A nanobody against response regulator Rcp1

How does a small protein get a grip on a surface covered in amides and charges? Such groups are already well served by water, so a binder has to replace the hydrogen bonds it interrupts and make use of whatever nonpolar surface lies between them. That was the problem posed by a patch of helix, strand and loop on response regulator Rcp1 from Bacteroidota.

The target had this sequence: MNKNGAIVVVEDDIDDQEMFKDVFSELNYKNEIIFCSDGQQALNYLTATAAEPFIVFSDINMPNLNGIELRKQIHENENIRIKTIPYLFFTTSAEHDAVVEAYSKSIQGFFIKPSSYNDLKDVLKTIIEYWQKCESPIYVK

The binder, a nanobody of 115 residues, began as: QVQLQESGGGLVQPGGSLRLSCAASGSTSNILFMGWYRQPPGKQREWVATINTDGKTQYADSVKGRFAISRDNAKNTVYLQMNDLKPEDTAVYYCNAQEGMDNSWGQGTQVTVSS

Computed backbone of the complex, before any changes:
Amino acid sequence: MNKNGAIVVVEDDIDDQEMFKDVFSELNYKNEIIFCSDGQQALNYLTATAAEPFIVFSDINMPNLNGIELRKQIHENENIRIKTIPYLFFTTSAEHDAVVEAYSKSIQGFFIKPSSYNDLKDVLKTIIEYWQKCESPIYVK
Amino acid sequence: QVQLQESGGGLVQPGGSLRLSCAASGSTSNILFMGWYRQPPGKQREWVATINTDGKTQYADSVKGRFAISRDNAKNTVYLQMNDLKPEDTAVYYCNAQEGMDNSWGQGTQVTVSS
């Protein structure tokens, strides 16, 4: 886990993208923020990046490679160096049971997508602070 | 901000070829990837091909072996060579540039493969 690595957000909905951007602008983390508009952009970034990302936030329902398939390809790809990166899903309540059943053992978090700016900010801050407090193998000394 | 302008679309018979161009202008220093998407009539926009700053290329399975993406860094231009065109390749083709926090999209160019 690279605490200084990029925060990757995979979200296809333009309004949700803008809400994420506004929240990250307010939180002002020093991590680079990478926005991917679909799972294929995320896979392309993750296969080409030289530095290990810090964390991935992903929607599930996306064109061109949905979030479940993205997670599967990342996990199965021996050439991707992101094996310890926290991977978290956001979804609507209508999809909750299907996603939890399929992937509850393989992801580091599963959240109902907040509908308000402040709720989204609170959830993202909580998740990032949790993972920032974990020990990093690179800097254990 | 990046501005993208596509060109090279048109009408072609099955088995024919077209070459699409996408010129990037403006603040291009933050572009991580450029690529092509397409939107067939009545369908969602789908990914076609991507090229990164190091020249690594990736293709959708439906176009592998027929399409080739390339770029000219001096011109900030990305090309899509489309060979052996099929009726199912009929779509509006969109150029995309991924810039970390932002995605930029062109206006699209129509490709029609008429049987």
């Amino acid at each position: 886990m690279n605490k200084n690595g990029a925060i990757v957000v995979v979200e296809d909905d333009i309004d949700d993208q803008e809400m994420f951007k506004d929240v990250f602008s307010e939180l002002n983390y020093k991590n680079e923020i990478i926005f991917c508009s679909d799972g294929q952009q995320a896979l392309n970034y993750l296969t080409a990046t030289a530095a290990e990302p810090f964390i991935v936030f992903s929607d599930i329902n996306m064109p061109n490679l949905n979030g479940i398939e993205l997670r599967k390809q990342i996990h199965e790809n021996e050439n991707i160096r992101i094996k310890t990166i926290p991977y978290l899903f956001f979804t609507t309540s209508a999809e909750h049971d299907a996603v939890v059943e399929a992937y509850s053992k393989s992801i580091q978090g599963f959240f109902i997508k907040p509908s308000s700016y402040n709720d989204l900010k609170d959830v993202l801050k909580t998740i990032i602070e949790y993972w920032q407090k974990c020990e990093s193998p690179i800097y254990v000394k | 901000q990046v501005q993208l302008q596509e060109s090279g679309g048109g009408l072609v018979q099955p088995g024919g070829s077209l070459r699409l161009s996408c010129a990037a202008s403006g603040s291009t220093s933050n572009i991580l990837f450029m690529g092509w998407y397409r939107q067939p009539p009545g369908k969602q926009r789908e990914w076609v091909a991507t090229i990164n700053t190091d020249g690594k290329t990736q293709y959708a399975d439906s176009v592998k072996g027929r399409f080739a993406i390339s770029r000219d860094n001096a011109k900030n231009t990305v090309y899509l060579q489309m060979n052996d065109l099929k009726p199912e390749d009929t779509a509006v083709y969109y150029c995309n540039a991924q810039e970390g926090m932002d995605n930029s999209w062109g206006q699209g160019t129509q490709v029609t493969v008429s049987s």

All the structures and outcomes here were predicted by computation, and none was tested in an experiment. Residues are numbered sequentially along each chain, with no antibody numbering scheme.

In the starting model, the binder's first variable loop, CDR1, rested on the target's Asn44 and Tyr45, and CDR2 hydrogen-bonded to Asn44 and Thr47. CDR3 ran along the target strand at Ile33 and Phe35, reaching Lys21 and Gln41, while the framework met Asp38, Gln40 and Asn64. Each variant was made from the best design so far and compared with it.

The first variant changed leucine 32 to glutamine and lysine 56 to arginine, and its predicted affinity declined from that of the starting design. The binder's Leu32 had packed against the target's Tyr45, while Lys56 only grazed Thr47. The variant could not be placed with confidence, so its contacts were unknown. Replacing a hydrocarbon with an amide beside an aromatic ring may have been costly, but the two mutations could not be separated.

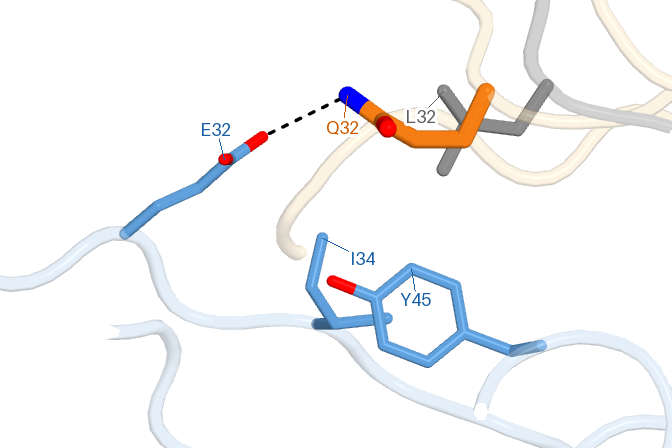
Leucine 32 to glutamine, with the old side chain in gray, the new one in orange and the target's Glu32, Ile34 and Tyr45 in blue. Only one of the repeated predictions is pictured each time, with dashes for its possible hydrogen bonds; the description keeps to bonds found in a majority of the models.

Changing glycine 100 to arginine would, on this prediction, make binding stronger. The binder's Gly100 had offered only a backbone hydrogen bond to the target's Phe35. Arginine kept that bond, packed on Glu32 and Ile34, and formed a salt bridge with Glu32, although the binder's Gln98 lost its bond to the Phe35 backbone. Arginine probably suited the spot because its stem can cover nonpolar surface while its charged tip meets a carboxylate. This became the best design so far, and Arg100 was carried forward.

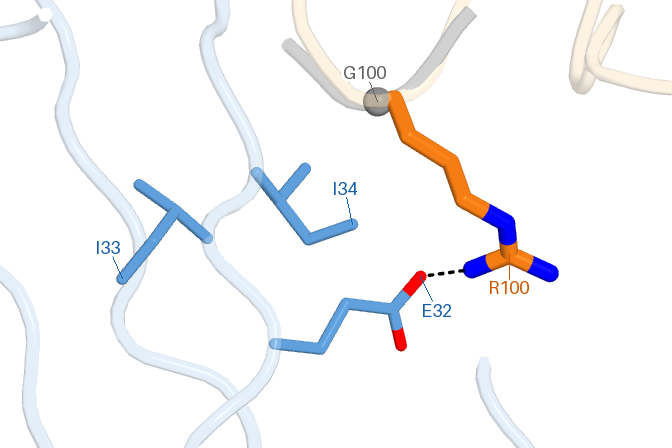
Glycine 100 to arginine, beside the target's Glu32, Ile33 and Ile34.

The variant with arginine 100 to tyrosine and aspartate 102 to serine was set against that design, and its modelled binding was far inferior. Tyrosine still packed on the target's Glu32 and Ile34, but the salt bridge and the backbone bond to Phe35 were gone. Serine made no lasting contact where Asp102 had paired with the target's Lys21. Removing both charge pairs together was a plausible cause, which new hydrogen bonds elsewhere apparently did not offset.

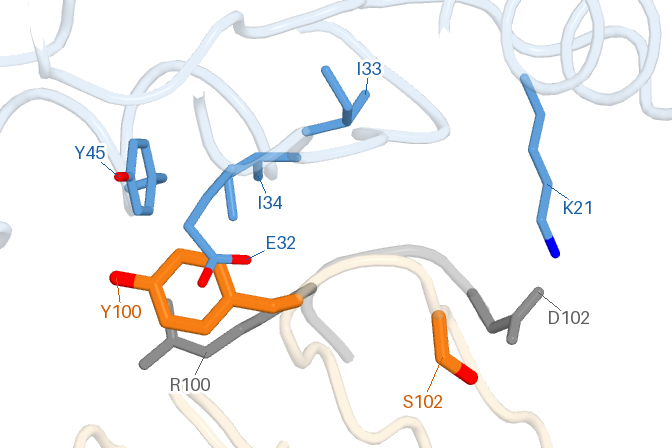
Arginine 100 to tyrosine and aspartate 102 to serine, with the target's Lys21, Glu32, Ile33, Ile34 and Tyr45.

Under asparagine 96 to histidine and arginine 100 to isoleucine, the computed affinity moved sharply downward. The binder's Asn96 had hydrogen-bonded to the target's Gln41, and Arg100 had paired with Glu32. Histidine is bulkier than asparagine, and isoleucine cannot form a salt bridge, but no reliable pose emerged to show which mattered.

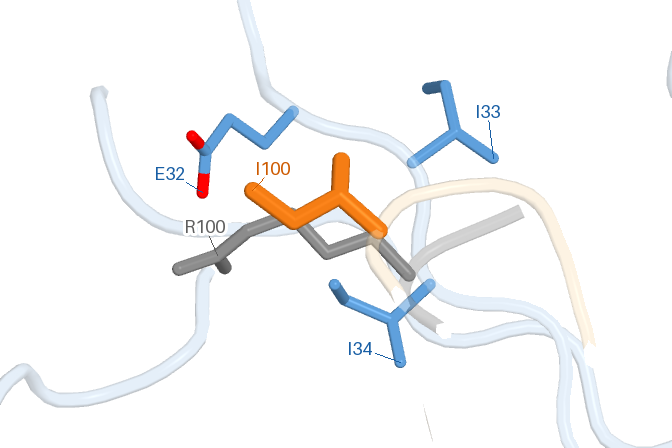
Arginine 100 to isoleucine, near the target's Glu32, Ile33 and Ile34.

When glutamine 58 was changed to tyrosine, the hold on the target was expected to weaken. This CDR2 glutamine had both packed on the target's Asn44 and hydrogen-bonded to it, whereas the ring only brushed Asn44 and Thr47. In this design, a flexible amide seemed to meet the polar helix more easily than a rigid ring did.

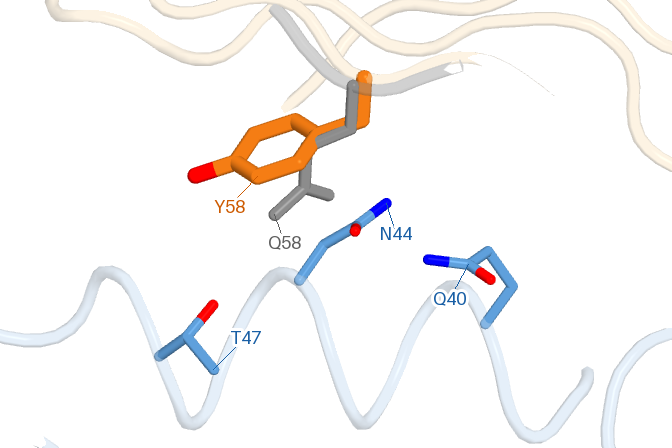
Glutamine 58 to tyrosine, facing the target's Gln40, Asn44 and Thr47.

With leucine 32 to tyrosine, predicted affinity decreased greatly relative to the best design so far. Leucine had lain on the target's Tyr45, but the new ring packed on Glu32 and Ile34 and hydrogen-bonded to Glu32. The binder's Arg100 lost its contacts with those same residues, including its salt bridge. The tyrosine appears to have competed with its own neighbor, so its new contacts came at the expense of existing ones.

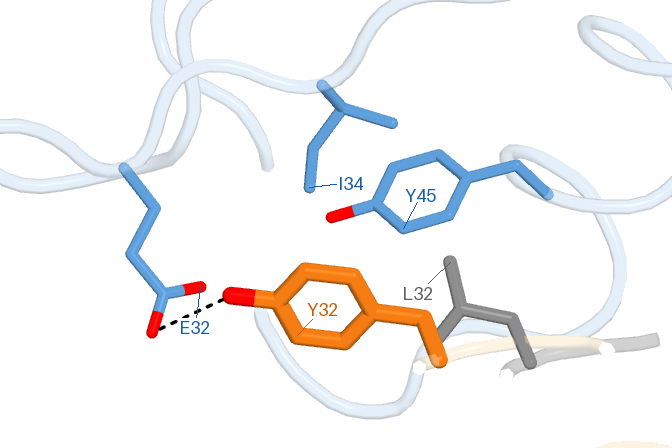
Leucine 32 to tyrosine, with the target's Glu32, Ile34 and Tyr45.

For leucine 32 to glycine, the prediction was a steep decline in affinity. Without a side chain, the position lost its packing on the target's Tyr45 and found no replacement. Further away, the binder's Tyr37 and Trp47 lost hydrogen bonds to Asp38 and Asn64, and Arg100 lost its salt bridge, though other contacts formed. This suggested that the leucine helped to seat the whole nanobody.

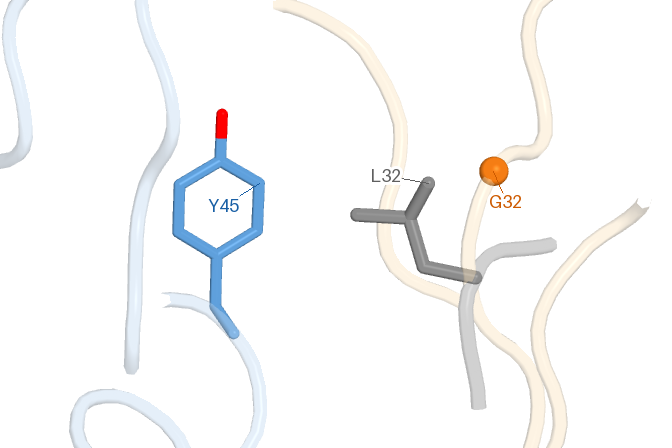
Leucine 32 to glycine, opposite the target's Tyr45.

Glutamine 98 to tyrosine would, by the same calculation, make binding weaker. The binder's glutamine had packed on the target's Gln41. Tyrosine did so too, added packing on Phe35 and Cys36, and hydrogen-bonded to the Phe35 backbone. Nearby, the binder's Phe33 gave up Ala48 and picked up Gln41. The contacts did not readily explain this result, since the weaker variant looked well connected.

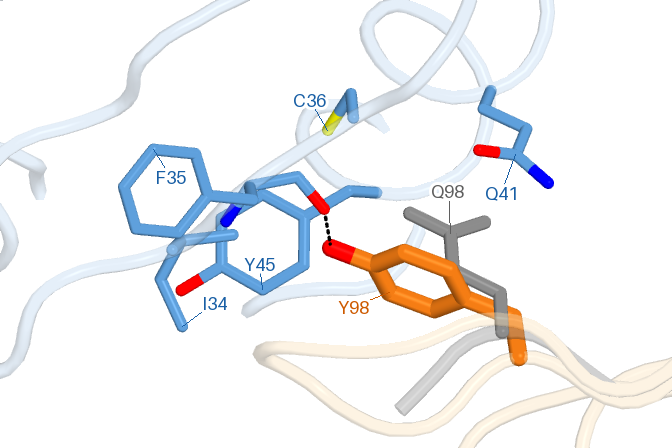
Glutamine 98 to tyrosine, among the target's Ile34, Phe35, Cys36, Gln41 and Tyr45.

Compared with the best design so far, the variant carrying phenylalanine 33 to tyrosine and arginine 100 to lysine was far inferior in modelled binding. The binder's Phe33 had covered the target's Asn44, Tyr45 and Ala48, and Arg100 had engaged Glu32 and Ile34. Both mutations look conservative, one adding a hydroxyl and the other keeping the charge, yet the complex had no dependable arrangement. This variant alone could not say which was responsible.

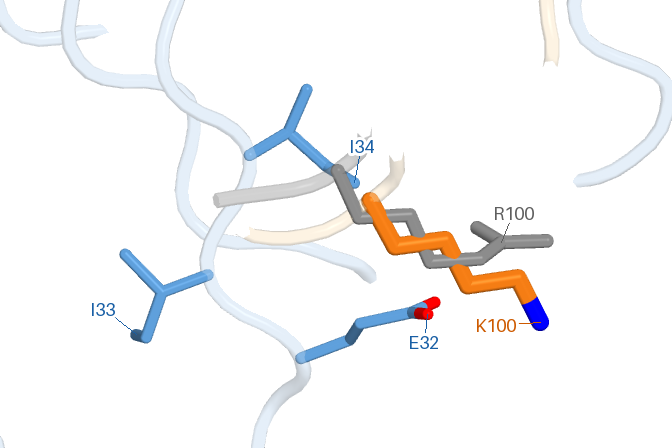
Arginine 100 to lysine, beside the target's Glu32, Ile33 and Ile34.

Under leucine 32 to arginine, the expected affinity fell a long way. The packing on the target's Tyr45 gave way to a pose too uncertain to interpret. Amide, aromatic, absent and charged side chains had now all fared worse here, the first in a pair, which suggested that the site preferred a nonpolar group of about leucine's size.

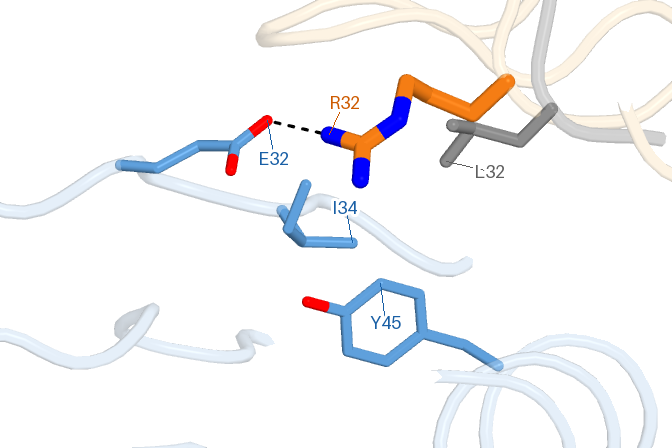
Leucine 32 to arginine, near the target's Glu32, Ile34 and Tyr45.

When methionine 101 to tyrosine and aspartate 102 to glycine were applied, binding was predicted to weaken. The binder's Met101 had packed on the target's Lys21, Ile33 and Phe35, with a backbone hydrogen bond to Lys21, but tyrosine kept only Ile33. Glycine lost the salt bridge to Lys21 and hardly reached Phe35, and Arg100 let go of Ile34 and Phe35. The loop may have fitted less closely without the pliable methionine, the charge, or both.

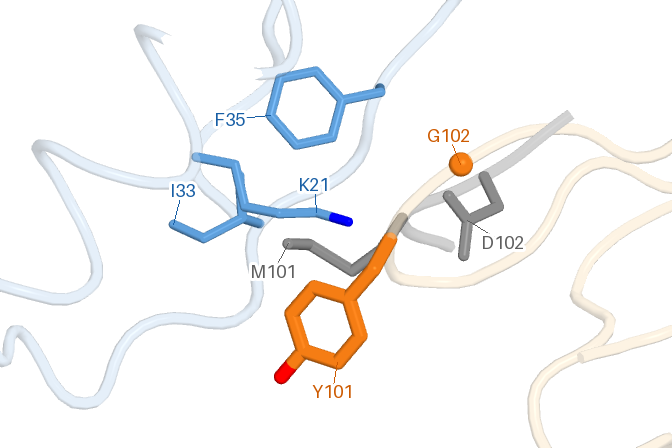
Methionine 101 to tyrosine and aspartate 102 to glycine, with the target's Lys21, Ile33 and Phe35.

With threonine 50 to asparagine, computed affinity roughly matched that of the best design so far. The binder's threonine had hydrogen-bonded to the target's Asn44, which asparagine scarcely touched. However, the binder's Trp47 and Gln58 made new contacts with Asn44, perhaps compensating. The salt bridge from Asp102 also disappeared without an evident net cost. Thr50 was retained.

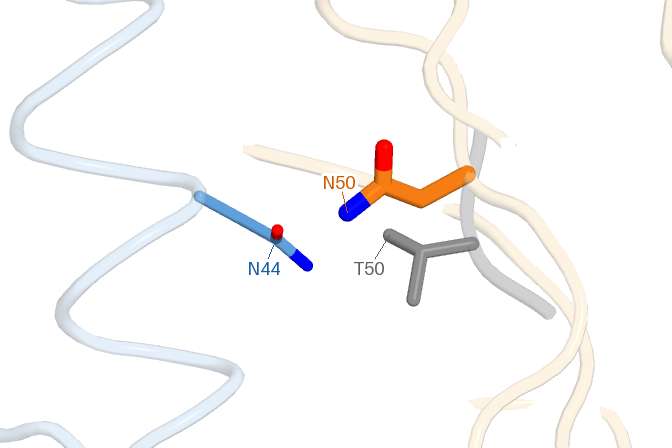
Threonine 50 to asparagine, next to the target's Asn44.

Glutamine 98 to threonine brought a decline in predicted affinity. The shorter side chain hydrogen-bonded to the target's Gln41 instead of packing on it. The binder's Arg100 lost its contacts with Ile34 and Phe35, while Met101 and Asn103 gained bonds to the strand's backbone. Threonine may have filled too little of the space, so that a hydrogen bond was a poor exchange for packing.

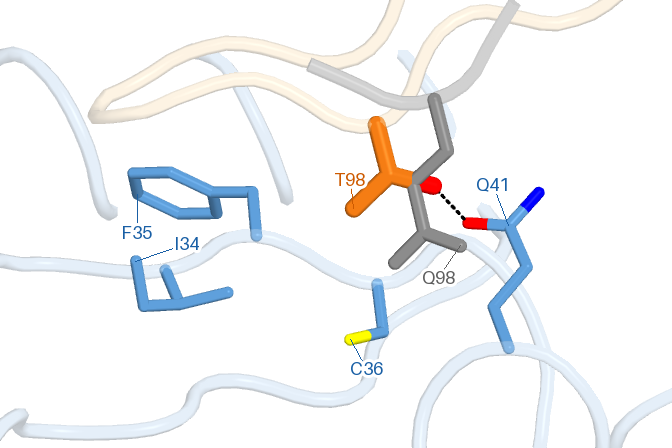
Glutamine 98 to threonine, with the target's Ile34, Phe35, Cys36 and Gln41.

On the next prediction, asparagine 52 to histidine would make binding weaker. The binder's asparagine had only skimmed the target's Ala48, whereas histidine packed on both Asn44 and Ala48. Meanwhile the binder's Phe33 lost its packing on Ala48, Gln98 on Gln41, and Arg100 on Ile34. The added ring seems to have displaced its neighbors, outweighing what was gained.

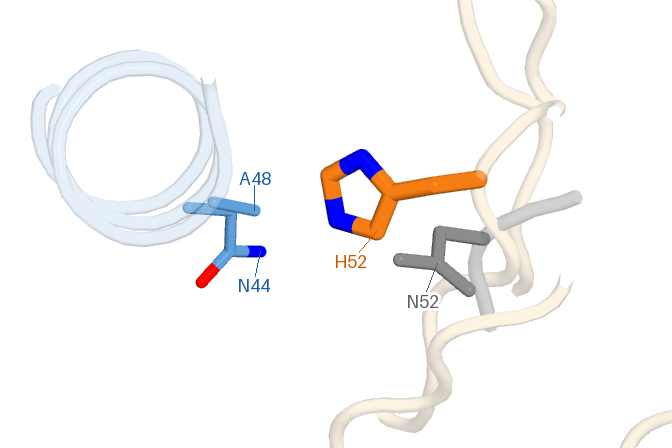
Asparagine 52 to histidine, against the target's Asn44 and Ala48.

Phenylalanine 33 to tyrosine was then set against the best design so far on its own, and its modelled binding was far inferior. Where the binder's phenylalanine had packed on the target's Asn44, Tyr45 and Ala48, no trustworthy pose remained. The hydroxyl alone was therefore enough for a large loss, perhaps because it lacked room or a partner. The earlier pairing thus said little about Lys100.

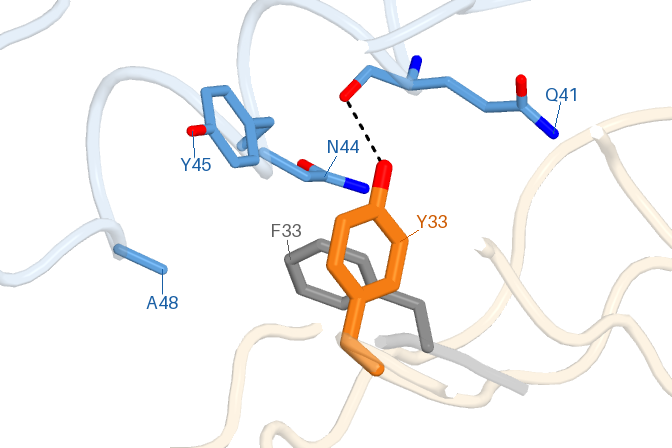
Phenylalanine 33 to tyrosine, with the target's Gln41, Asn44, Tyr45 and Ala48.

Under phenylalanine 33 to leucine and glutamate 99 to tyrosine, computed affinity dropped steeply. Leucine kept the target's Asn44 but lost Tyr45 and Ala48. Glu99 had only grazed the target's Phe35, and its replacement found no stable partner. The binder's Tyr37, Trp47 and Thr50 also lost hydrogen bonds. Leucine may have lacked the reach for this spot, though the second mutation could have contributed.

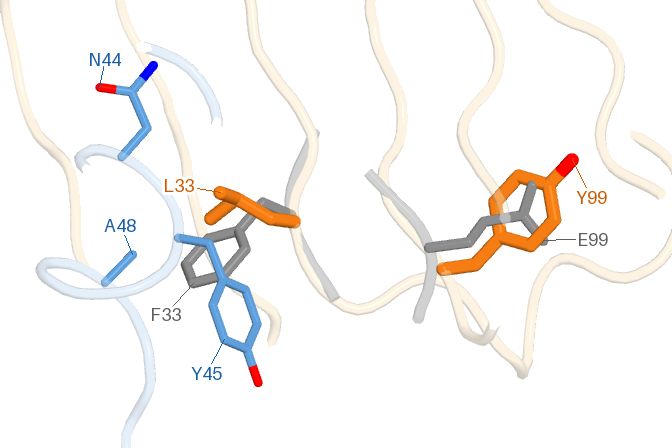
Phenylalanine 33 to leucine and glutamate 99 to tyrosine, with the old binder laid onto the new pose beside the target's Asn44, Tyr45 and Ala48.

When phenylalanine 33 to methionine and glutamine 98 to leucine were applied, binding was expected to strengthen. Methionine gave up the target's Ala48 but kept Asn44 and Tyr45, and the binder's Lys56 took up Ala48. Where Gln98 had packed only on the target's Gln41, leucine also reached Ile34, Cys36 and Tyr45. Burying this largely nonpolar patch between strand and helix plausibly outweighed the contacts that Arg100 and Met101 lost. Neither mutation was tested alone, so the credit belonged to the pair, and both were carried forward in the new best design so far.

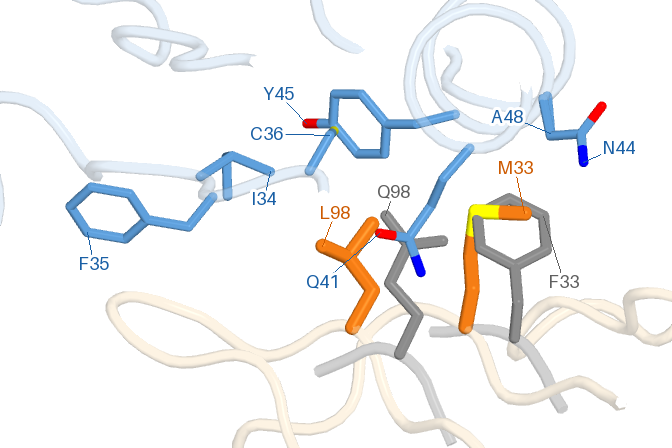
Glutamine 98 to leucine and phenylalanine 33 to methionine, among the target's Ile34, Phe35, Cys36, Gln41, Asn44, Tyr45 and Ala48.

With asparagine 30 to serine and glutamine 58 to tyrosine, predicted affinity was about level with that design. Neither residue at binder position 30 held a contact. Tyr58 kept the packing on the target's Asn44 but lacked glutamine's hydrogen bond to Thr47. That retained packing might explain why tyrosine was tolerated this time, although both the background and the accompanying mutation differed. Neither change was kept.

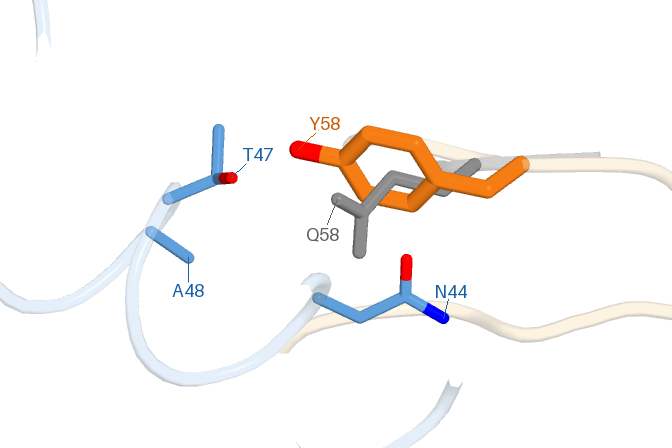
Glutamine 58 to tyrosine, with the target's Asn44, Thr47 and Ala48.

The best design overall therefore carried glycine 100 to arginine, phenylalanine 33 to methionine and glutamine 98 to leucine. It was predicted to bind far better than the starting design, with moderate confidence in the modelled interface.

Its sequence was: QVQLQESGGGLVQPGGSLRLSCAASGSTSNILMMGWYRQPPGKQREWVATINTDGKTQYADSVKGRFAISRDNAKNTVYLQMNDLKPEDTAVYYCNALERMDNSWGQGTQVTVSS

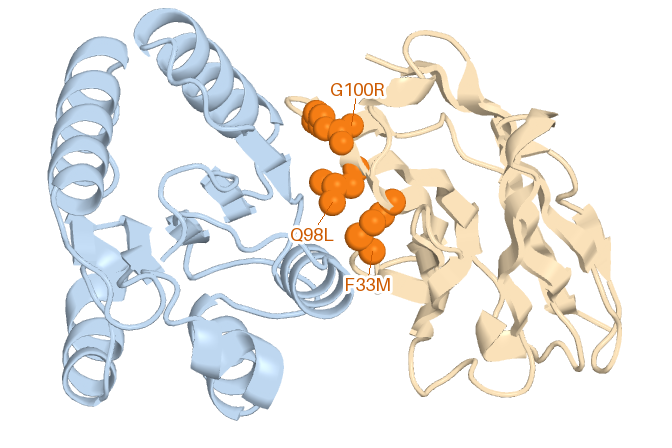
The whole final complex, with the target in pale blue, the binder in pale orange and the side chains that differ from the start as orange spheres.

So what did this target want from a binder? The predictions favored a nonpolar center over the target's Ile34, Cys36 and Tyr45, supplied by leucine at binder position 32 and the combination of Met33 and Leu98. Beside it they favored arginine at 100, paired with the target's Glu32, and keeping Met101 and Asp102 toward Ile33 and Lys21. Polar partners completed the interface: the binder's Asn96 and Asn103 for Gln41, Thr50 for Asn44, Lys56 and Gln58 for Thr47, and Tyr37 for Asp38, with the backbones of Arg45 and Trp47 meeting Asn64. Of these, position 50 also tolerated asparagine.

The predictions argued against shrinking, enlarging or charging position 32, against tyrosine at 33, against tyrosine or threonine at 98, and against histidine at 52. No variant that introduced an aromatic ring improved predicted binding, even when the ring made new contacts. They favored aliphatic side chains that fitted the center without crowding their neighbors, with complementary charges at the rim.